Fitting a nanobody to an alpha/beta hydrolase

A glutamate stood out on one helix of the target, an alpha/beta hydrolase family protein from Pseudomonadota. The starting nanobody met it with hydrophobic framework residues and CDR3 arginines, while CDR2 reached toward a cluster of phenylalanines. All structures and binding outcomes here were computed, not measured.

The target sequence: MGGLGIQQALADAPARVQALVGVTPVPADGFAFDDAGWAFFSSAARDAAVRRAILDLTTGNRLTGVWLDAMVKSSLTHSDVEAFDAYLTAWAKTSIVERIQGQTLPVLVVAGEHDGAVSVETCKTTWLQHYPNARLEVMANAGHYPMDETPVALATVIEKFLREAVAA

The starting nanobody: EVQLLESGGGLVQPGGSLRLSCAASGRTISNYFTAWFRQAPGKERELVSEINFFGGITYADSVKGRFTISRDNSKNTLYLQMNSLKPEDTAVYYCNARRYYRGRRYPYWGQGTLVTVSS

Predicted starting complex, target first:
Amino acid sequence: MGGLGIQQALADAPARVQALVGVTPVPADGFAFDDAGWAFFSSAARDAAVRRAILDLTTGNRLTGVWLDAMVKSSLTHSDVEAFDAYLTAWAKTSIVERIQGQTLPVLVVAGEHDGAVSVETCKTTWLQHYPNARLEVMANAGHYPMDETPVALATVIEKFLREAVAA
Amino acid sequence: EVQLLESGGGLVQPGGSLRLSCAASGRTISNYFTAWFRQAPGKERELVSEINFFGGITYADSVKGRFTISRDNSKNTLYLQMNSLKPEDTAVYYCNARRYYRGRRYPYWGQGTLVTVSS
């Protein structure tokens, strides 16, 4: 979700942005889905079991039920259905590839080693092709949610990148 | 263990079509990242298209609108429909399946099938 929102802001006001960080970022042109896949994915706004299944799949089927249950509870507490629907729609259906291609600012792409949604290969084929000054960091022991899975390691990687980008 | 066997490559004229197939055996691939890669002479291997764990599809920019990836879970087979072929599409095409599970990565590759687009 954050990847599309950040790229839309960059396309609208490029002179104001000095660097970008994408944490497990969905490609700017989104994913294609068949009807069944979209129906499953989009029902997560109203179905905690679907949210749980997506969390399990996107973290590589490797985390405990207690962790998954806690993440589902947090997700339900911190987002309403309309906001969740809006984020899913923006995530899946927005394409801004032509508007952002050729931007030269420093970009860090962080991919989780076990991410079931956004692979390293997808990042290389999309983000690293669209941003000539992009770097890829693969986060060990993380899936799609390194901010919840490996928060200290993530912060370390981001801080190092930002210090280097500012110093340049 | 997963074994992948590609078929459907060959010689075709510019503007033509081919359909590649990748038959998987050993395990079902419905829970895998499944992908087509290609390697042209003198170039590095590149992702053409992939299907992620929940059915989301990515295409390389160079093939969007011309190529279609699909998966038939009942036949345990991955396909690549290639239309409007160009000489630049000439390459060895590889089927790939990857699973990340319990801290382990399980990448499987086919042997490749040659596609030549030439008059």

Numbering ran sequentially along each chain, without an antibody scheme. Every change was made in the nanobody, and each variant was compared with the baseline, the best design so far.

The first variant had histidine in place of Phe54, which lay against target Phe33, Phe41 and Trp91, and lysine in place of Arg105, which formed a salt bridge with target Glu121. Predicted affinity decreased sharply, and no reliable complex emerged. Polar histidine may have suited the aromatic patch poorly, though neither change was isolated.

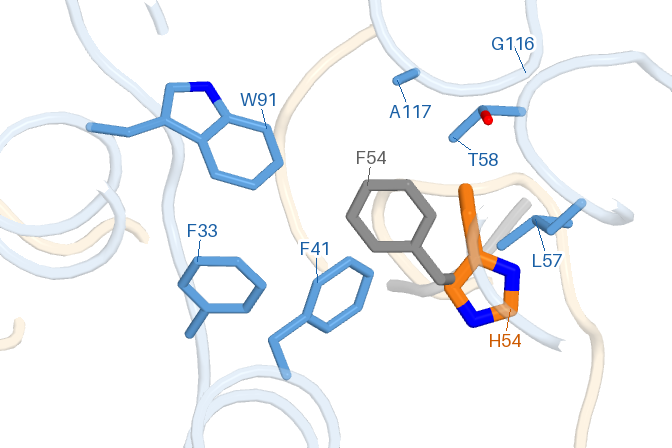
Histidine (orange) in place of Phe54 (gray), with target Phe33, Phe41 and Trp91 (blue). Each close-up shows one of several predicted models, with close polar atoms joined by dashes; only those that persist from model to model count as bonds in the text.

Next came isoleucine in place of Thr34, which had no lasting target contact, and valine in place of Thr58, which grazed target Phe31, Thr122 and Thr126. Predicted affinity increased, and both changes entered the baseline. Val58 settled against target Phe31 and Thr122. Trading a hydroxyl for a methyl plausibly improved packing, although Ile34 could have helped indirectly.

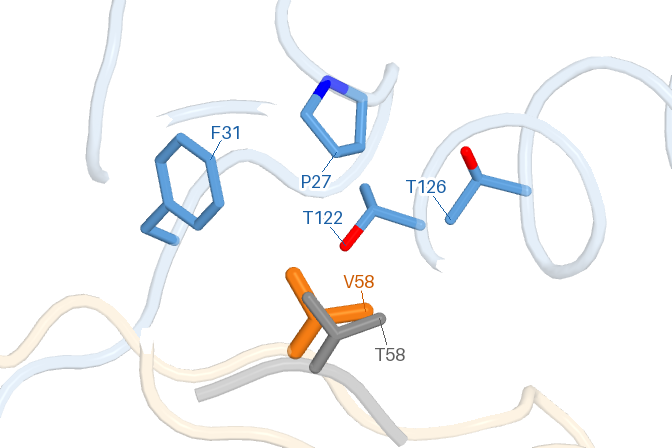
Valine in place of Thr58, with target Phe31 and Thr122.

Tryptophan in place of the nanobody's Phe33, which rested on the target's Asp115 to Ser119 loop, accompanied alanine in place of Gly56, which skimmed target Phe31 to Phe33. The pair was expected to reduce affinity greatly. No dependable pose remained, perhaps because the added bulk lacked room.

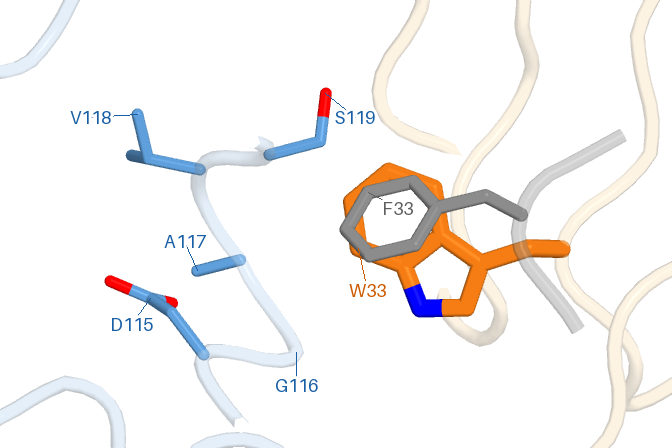
Tryptophan in place of nanobody Phe33, with target Asp115 to Ser119.

Another variant put threonine in place of that same Phe33 and methionine in place of Asn52, which hydrogen-bonded to the backbone of target Ala117. Predicted affinity decreased steeply, leaving the docking uncertain. Losing either the ring or the amide could have loosened the hold on this loop.

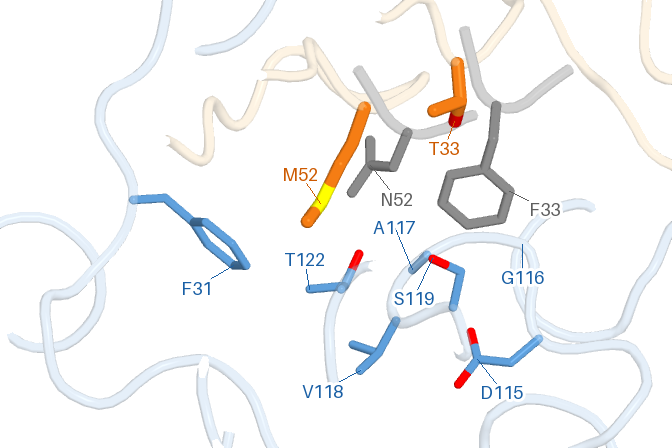
Threonine in place of nanobody Phe33 and methionine in place of Asn52, with target Gly116 and Ala117.

Arginine went in place of both Val58, which touched target Phe31 and Thr122, and Tyr59, which brushed target Thr125. A large decrease in predicted affinity followed, without a credible complex. A long, charged side chain may have fitted badly where compact valine had sat, or losing the tyrosine may have mattered.

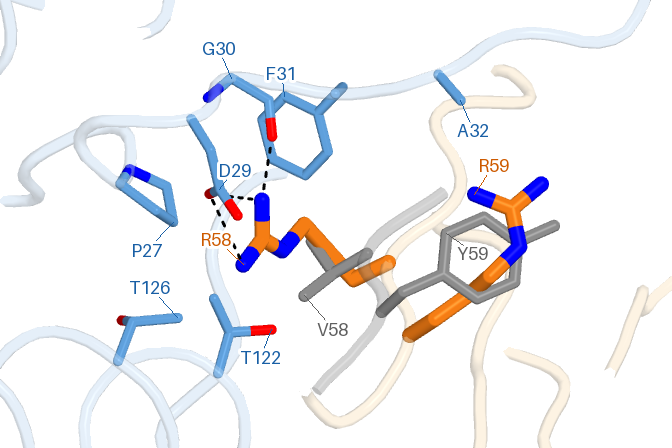
Arginines in place of Val58 and Tyr59, with target Phe31 and Thr122.

Threonine in place of Glu50, which hydrogen-bonded to target Ser119 and Thr122, was paired with valine in place of Phe54 at the aromatic patch. Predicted affinity decreased greatly, and the nanobody could not be placed reliably. Either shorter side chain may have failed to reach its partners.

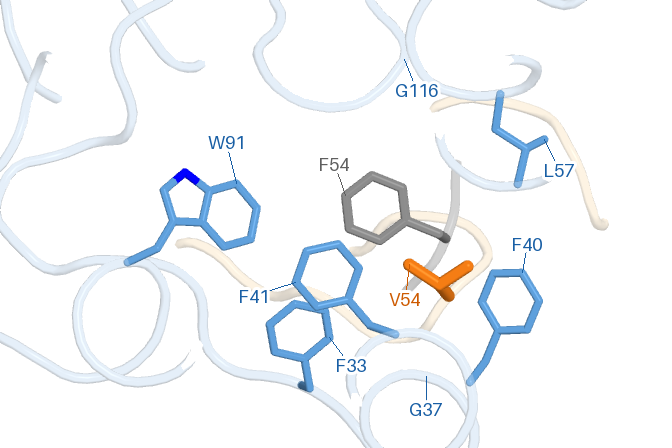
Valine in place of Phe54, overlaid on the baseline pose, with target Phe40 and Phe41.

Then came valine in place of Asn52, the partner of target Ala117, and tryptophan in place of Ile57, which touched target Ala32 and Phe33. These were expected to reduce affinity severely, and the pose was unresolved. Valine could not supply asparagine's side-chain hydrogen bond, and tryptophan may have crowded its neighbours.

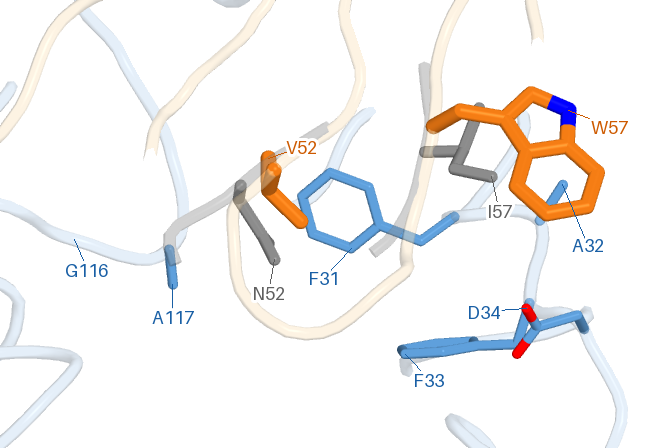
Tryptophan in place of Ile57 and valine in place of Asn52, with target Ala32 and Ala117.

Asparagine in place of Val58, beside target Phe31, came with tryptophan in place of Arg105, the partner of target Glu121. Predicted affinity decreased sharply, with no trustworthy structure. A polar amide against a phenyl ring was one possible cause, and tryptophan's bulk another.

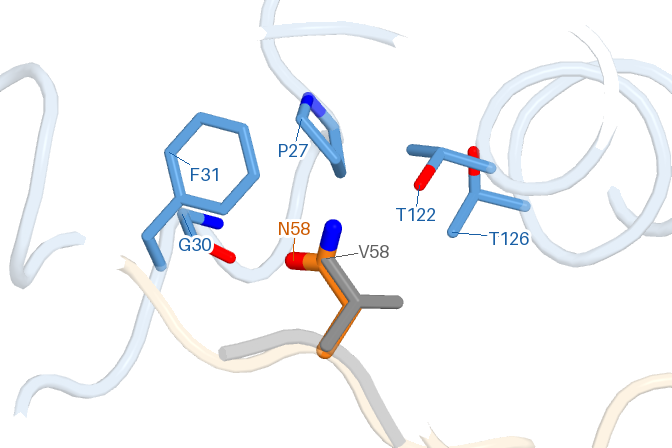
Asparagine in place of Val58, overlaid on the baseline pose, with target Phe31 and Thr122.

The next variant carried methionine in place of Ile57, whose backbone bonded to target Ala32, and asparagine in place of Arg98, which formed a salt bridge with target Glu121. Predicted affinity decreased. Met57 kept the backbone bond and reached target Asp34, but Asn98 made no stable contact and Arg105 also lost its bridge. Leaving that glutamate without either partner may have been costly in this baseline.

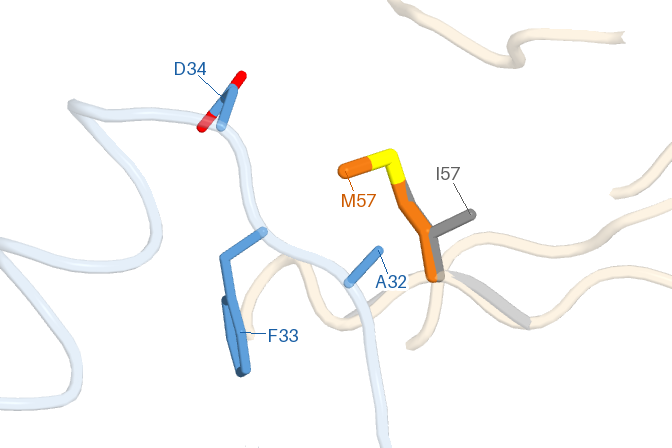
Methionine in place of Ile57, with target Ala32, Phe33 and Asp34.

Aspartate in place of Glu50, the hydrogen-bonding partner of target Ser119 and Thr122, was combined with phenylalanine in place of Arg99, which only just reached target Asn61. Predicted affinity decreased greatly, and no convincing complex formed. Aspartate kept the charge but was one carbon shorter, so it may have missed those bonds, though the new ring could also have interfered.

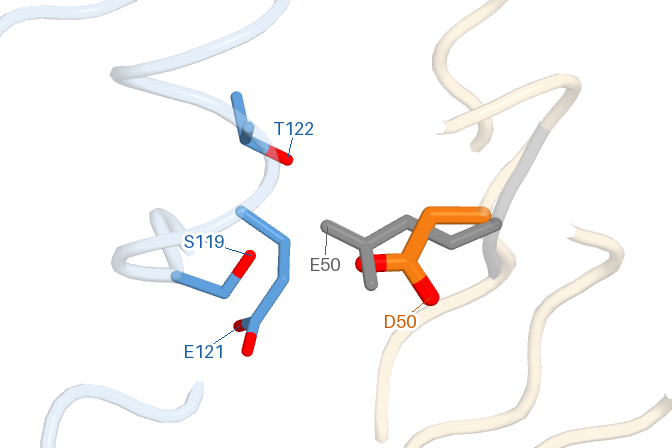
Aspartate in place of Glu50, overlaid on the baseline pose, with target Ser119, Glu121 and Thr122.

Methionine in place of Ile57, beside target Ala32, returned with glutamine in place of nanobody Phe33, which covered the loop around target Gly116. This was expected to reduce affinity. Met57 behaved as before, while Gln33 hydrogen-bonded to the backbone of target Gly116, possibly a poor exchange for the ring's broad packing.

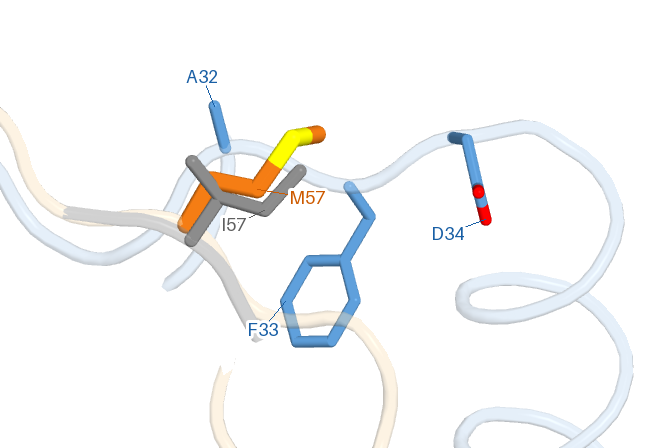
Methionine in place of Ile57, with target Ala32, Phe33 and Asp34.

A further variant had methionine in place of Phe53, which lay against target Leu57 and Gly116, and lysine in place of Arg102, which had no regular partner on the target. Predicted affinity increased, and both changes joined the baseline. Met53 kept the backbone hydrogen bond to target Gly116, while Lys102 formed one to target Gly60 and leaned on target Asn61. Nearby, nanobody Gly55 gained a backbone bond to target Asp34, and Phe54 left target Phe33 and met target Ile54 and Leu57. The two loops may have seated more closely, but the credit could not be divided between the changes.

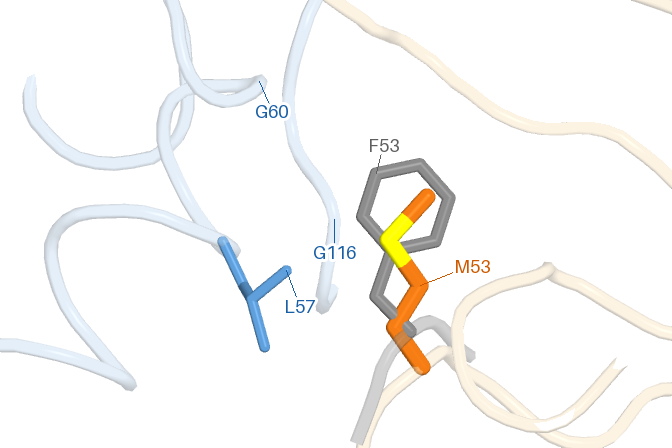
Methionine in place of Phe53, with target Leu57, Gly60 and Gly116.

Histidine in place of Phe54, now among target Phe40, Phe41, Ile54 and Leu57, was tried with glutamine in place of Tyr101, which rested against target Asn61. The pair was expected to reduce affinity severely, and the nanobody's placement became uncertain. Every variant lacking Phe54 had fared badly, suggesting that this patch needed a large nonpolar ring, although each had carried a second change.

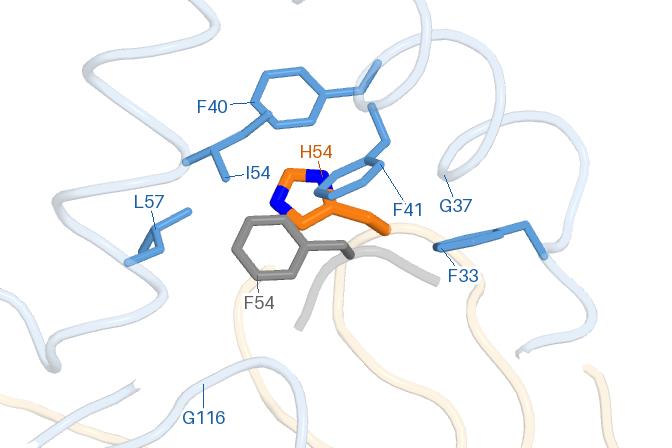
Histidine in place of Phe54, overlaid on the baseline pose, with target Phe40, Phe41, Ile54 and Leu57.

Methionine in place of Ile57, still against target Ala32, was next paired with tyrosine in place of Arg105, which by now only grazed target Glu121. This was expected to enhance affinity, and both changes were carried forward. Met57 kept the backbone bond and added contact with target Phe33. Tyr105 found no lasting partner, and Arg98 lost its salt bridge, so a bridge to Glu121 seemed dispensable here. Since Met57 had also appeared in two poorer variants, any benefit from it probably depended on the surrounding sequence.

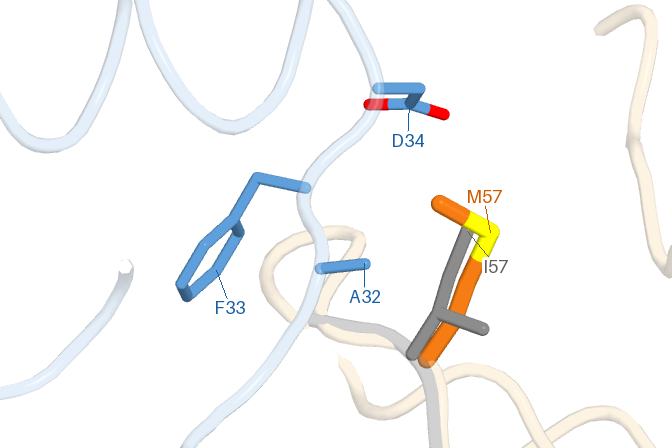
Methionine in place of Ile57, with target Ala32, Phe33 and Asp34.

Arginine then went in place of both Met57, which touched target Ala32 and Phe33, and Lys102, which met target Gly60 and Asn61. Predicted affinity was essentially unchanged, and the baseline stayed. Arg57 lost the contact with target Phe33 but added a hydrogen bond to the backbone of target Ala32, while Arg102 reproduced lysine's contacts. Both positions bonded through their main chains, which may explain the tolerance.

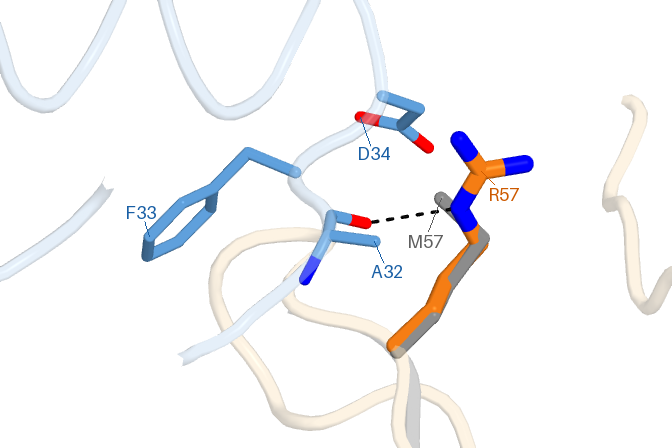
Arginine in place of Met57, with target Ala32, Phe33 and Asp34.

Aspartate in place of Glu50, still bonded to target Ser119 and Thr122, came with alanine in place of Arg98, which now hydrogen-bonded to that serine. Predicted affinity decreased steeply. Asp50 only skimmed the two partners, Ala98 held no contact, and Met53 lost its backbone bond to target Gly116. As in the other variants at position 50, a shorter reach was a likely cause.

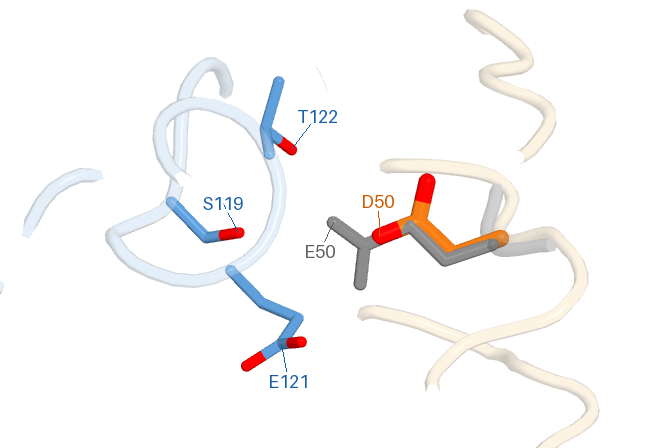
Aspartate in place of Glu50, with target Ser119, Glu121 and Thr122.

Serine in place of Thr28, which had no persistent target contact, accompanied aspartate in place of Arg98, the partner of target Ser119. Predicted affinity held about level, and neither change was kept. Neither new residue engaged the target steadily. That even a charge reversal was tolerated at position 98 pointed to Asp50 as the likelier cause of the preceding loss.

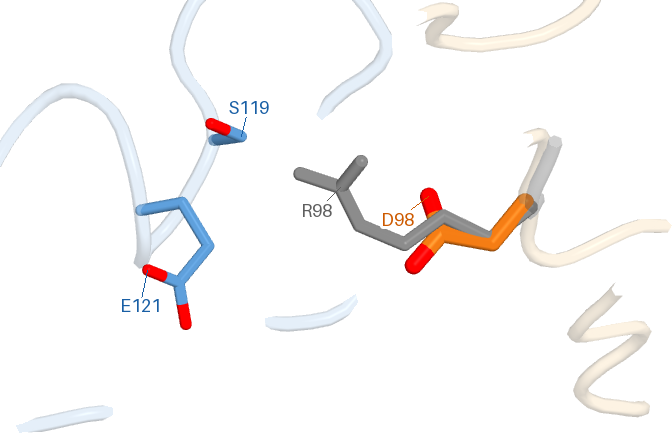
Aspartate in place of Arg98, with target Ser119 and Glu121.

The best design overall carried Ile34, Met53, Met57, Val58, Lys102 and Tyr105. Its predicted affinity was far higher than that of the start, and its interface was modelled with confidence.

The final nanobody: EVQLLESGGGLVQPGGSLRLSCAASGRTISNYFIAWFRQAPGKERELVSEINMFGGMVYADSVKGRFTISRDNSKNTLYLQMNSLKPEDTAVYYCNARRYYKGRYYPYWGQGTLVTVSS

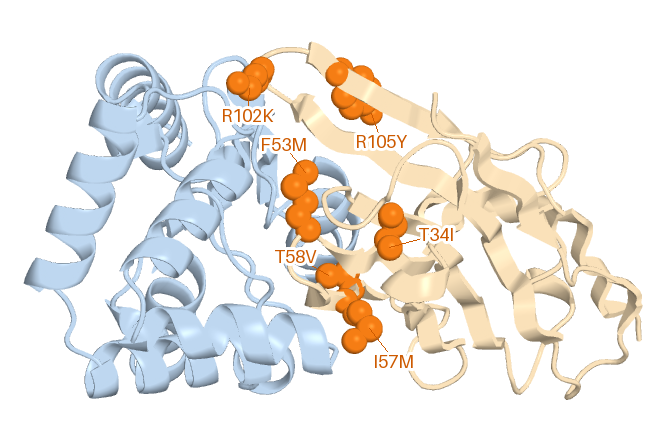
The final complex, with the target pale blue, the nanobody pale orange and the side chains that differ from the start as orange spheres.

The predictions favored an interface carried mainly by CDR2. They favored a large nonpolar ring at nanobody position 54 against target Phe40 and Phe41, a full-length glutamate at 50 reaching target Ser119 and Thr122, and asparagine at 52 with CDR1's phenylalanine at 33 on the loop around target Ala117. Compact, nonpolar valine suited position 58 beside target Phe31. Backbone hydrogen bonds from positions 53, 55, 57 and 102 completed the fit, with methionine or arginine acceptable at 57 and lysine or arginine at 102. Salt bridges to the conspicuous target Glu121 were not needed in the best design.

Because changes always came in pairs, these preferences remained inferences. With that caution, the predictions argued against shortening Glu50, replacing Asn52 or either phenylalanine, putting polar or charged residues at 58, and crowding the interface with tryptophan.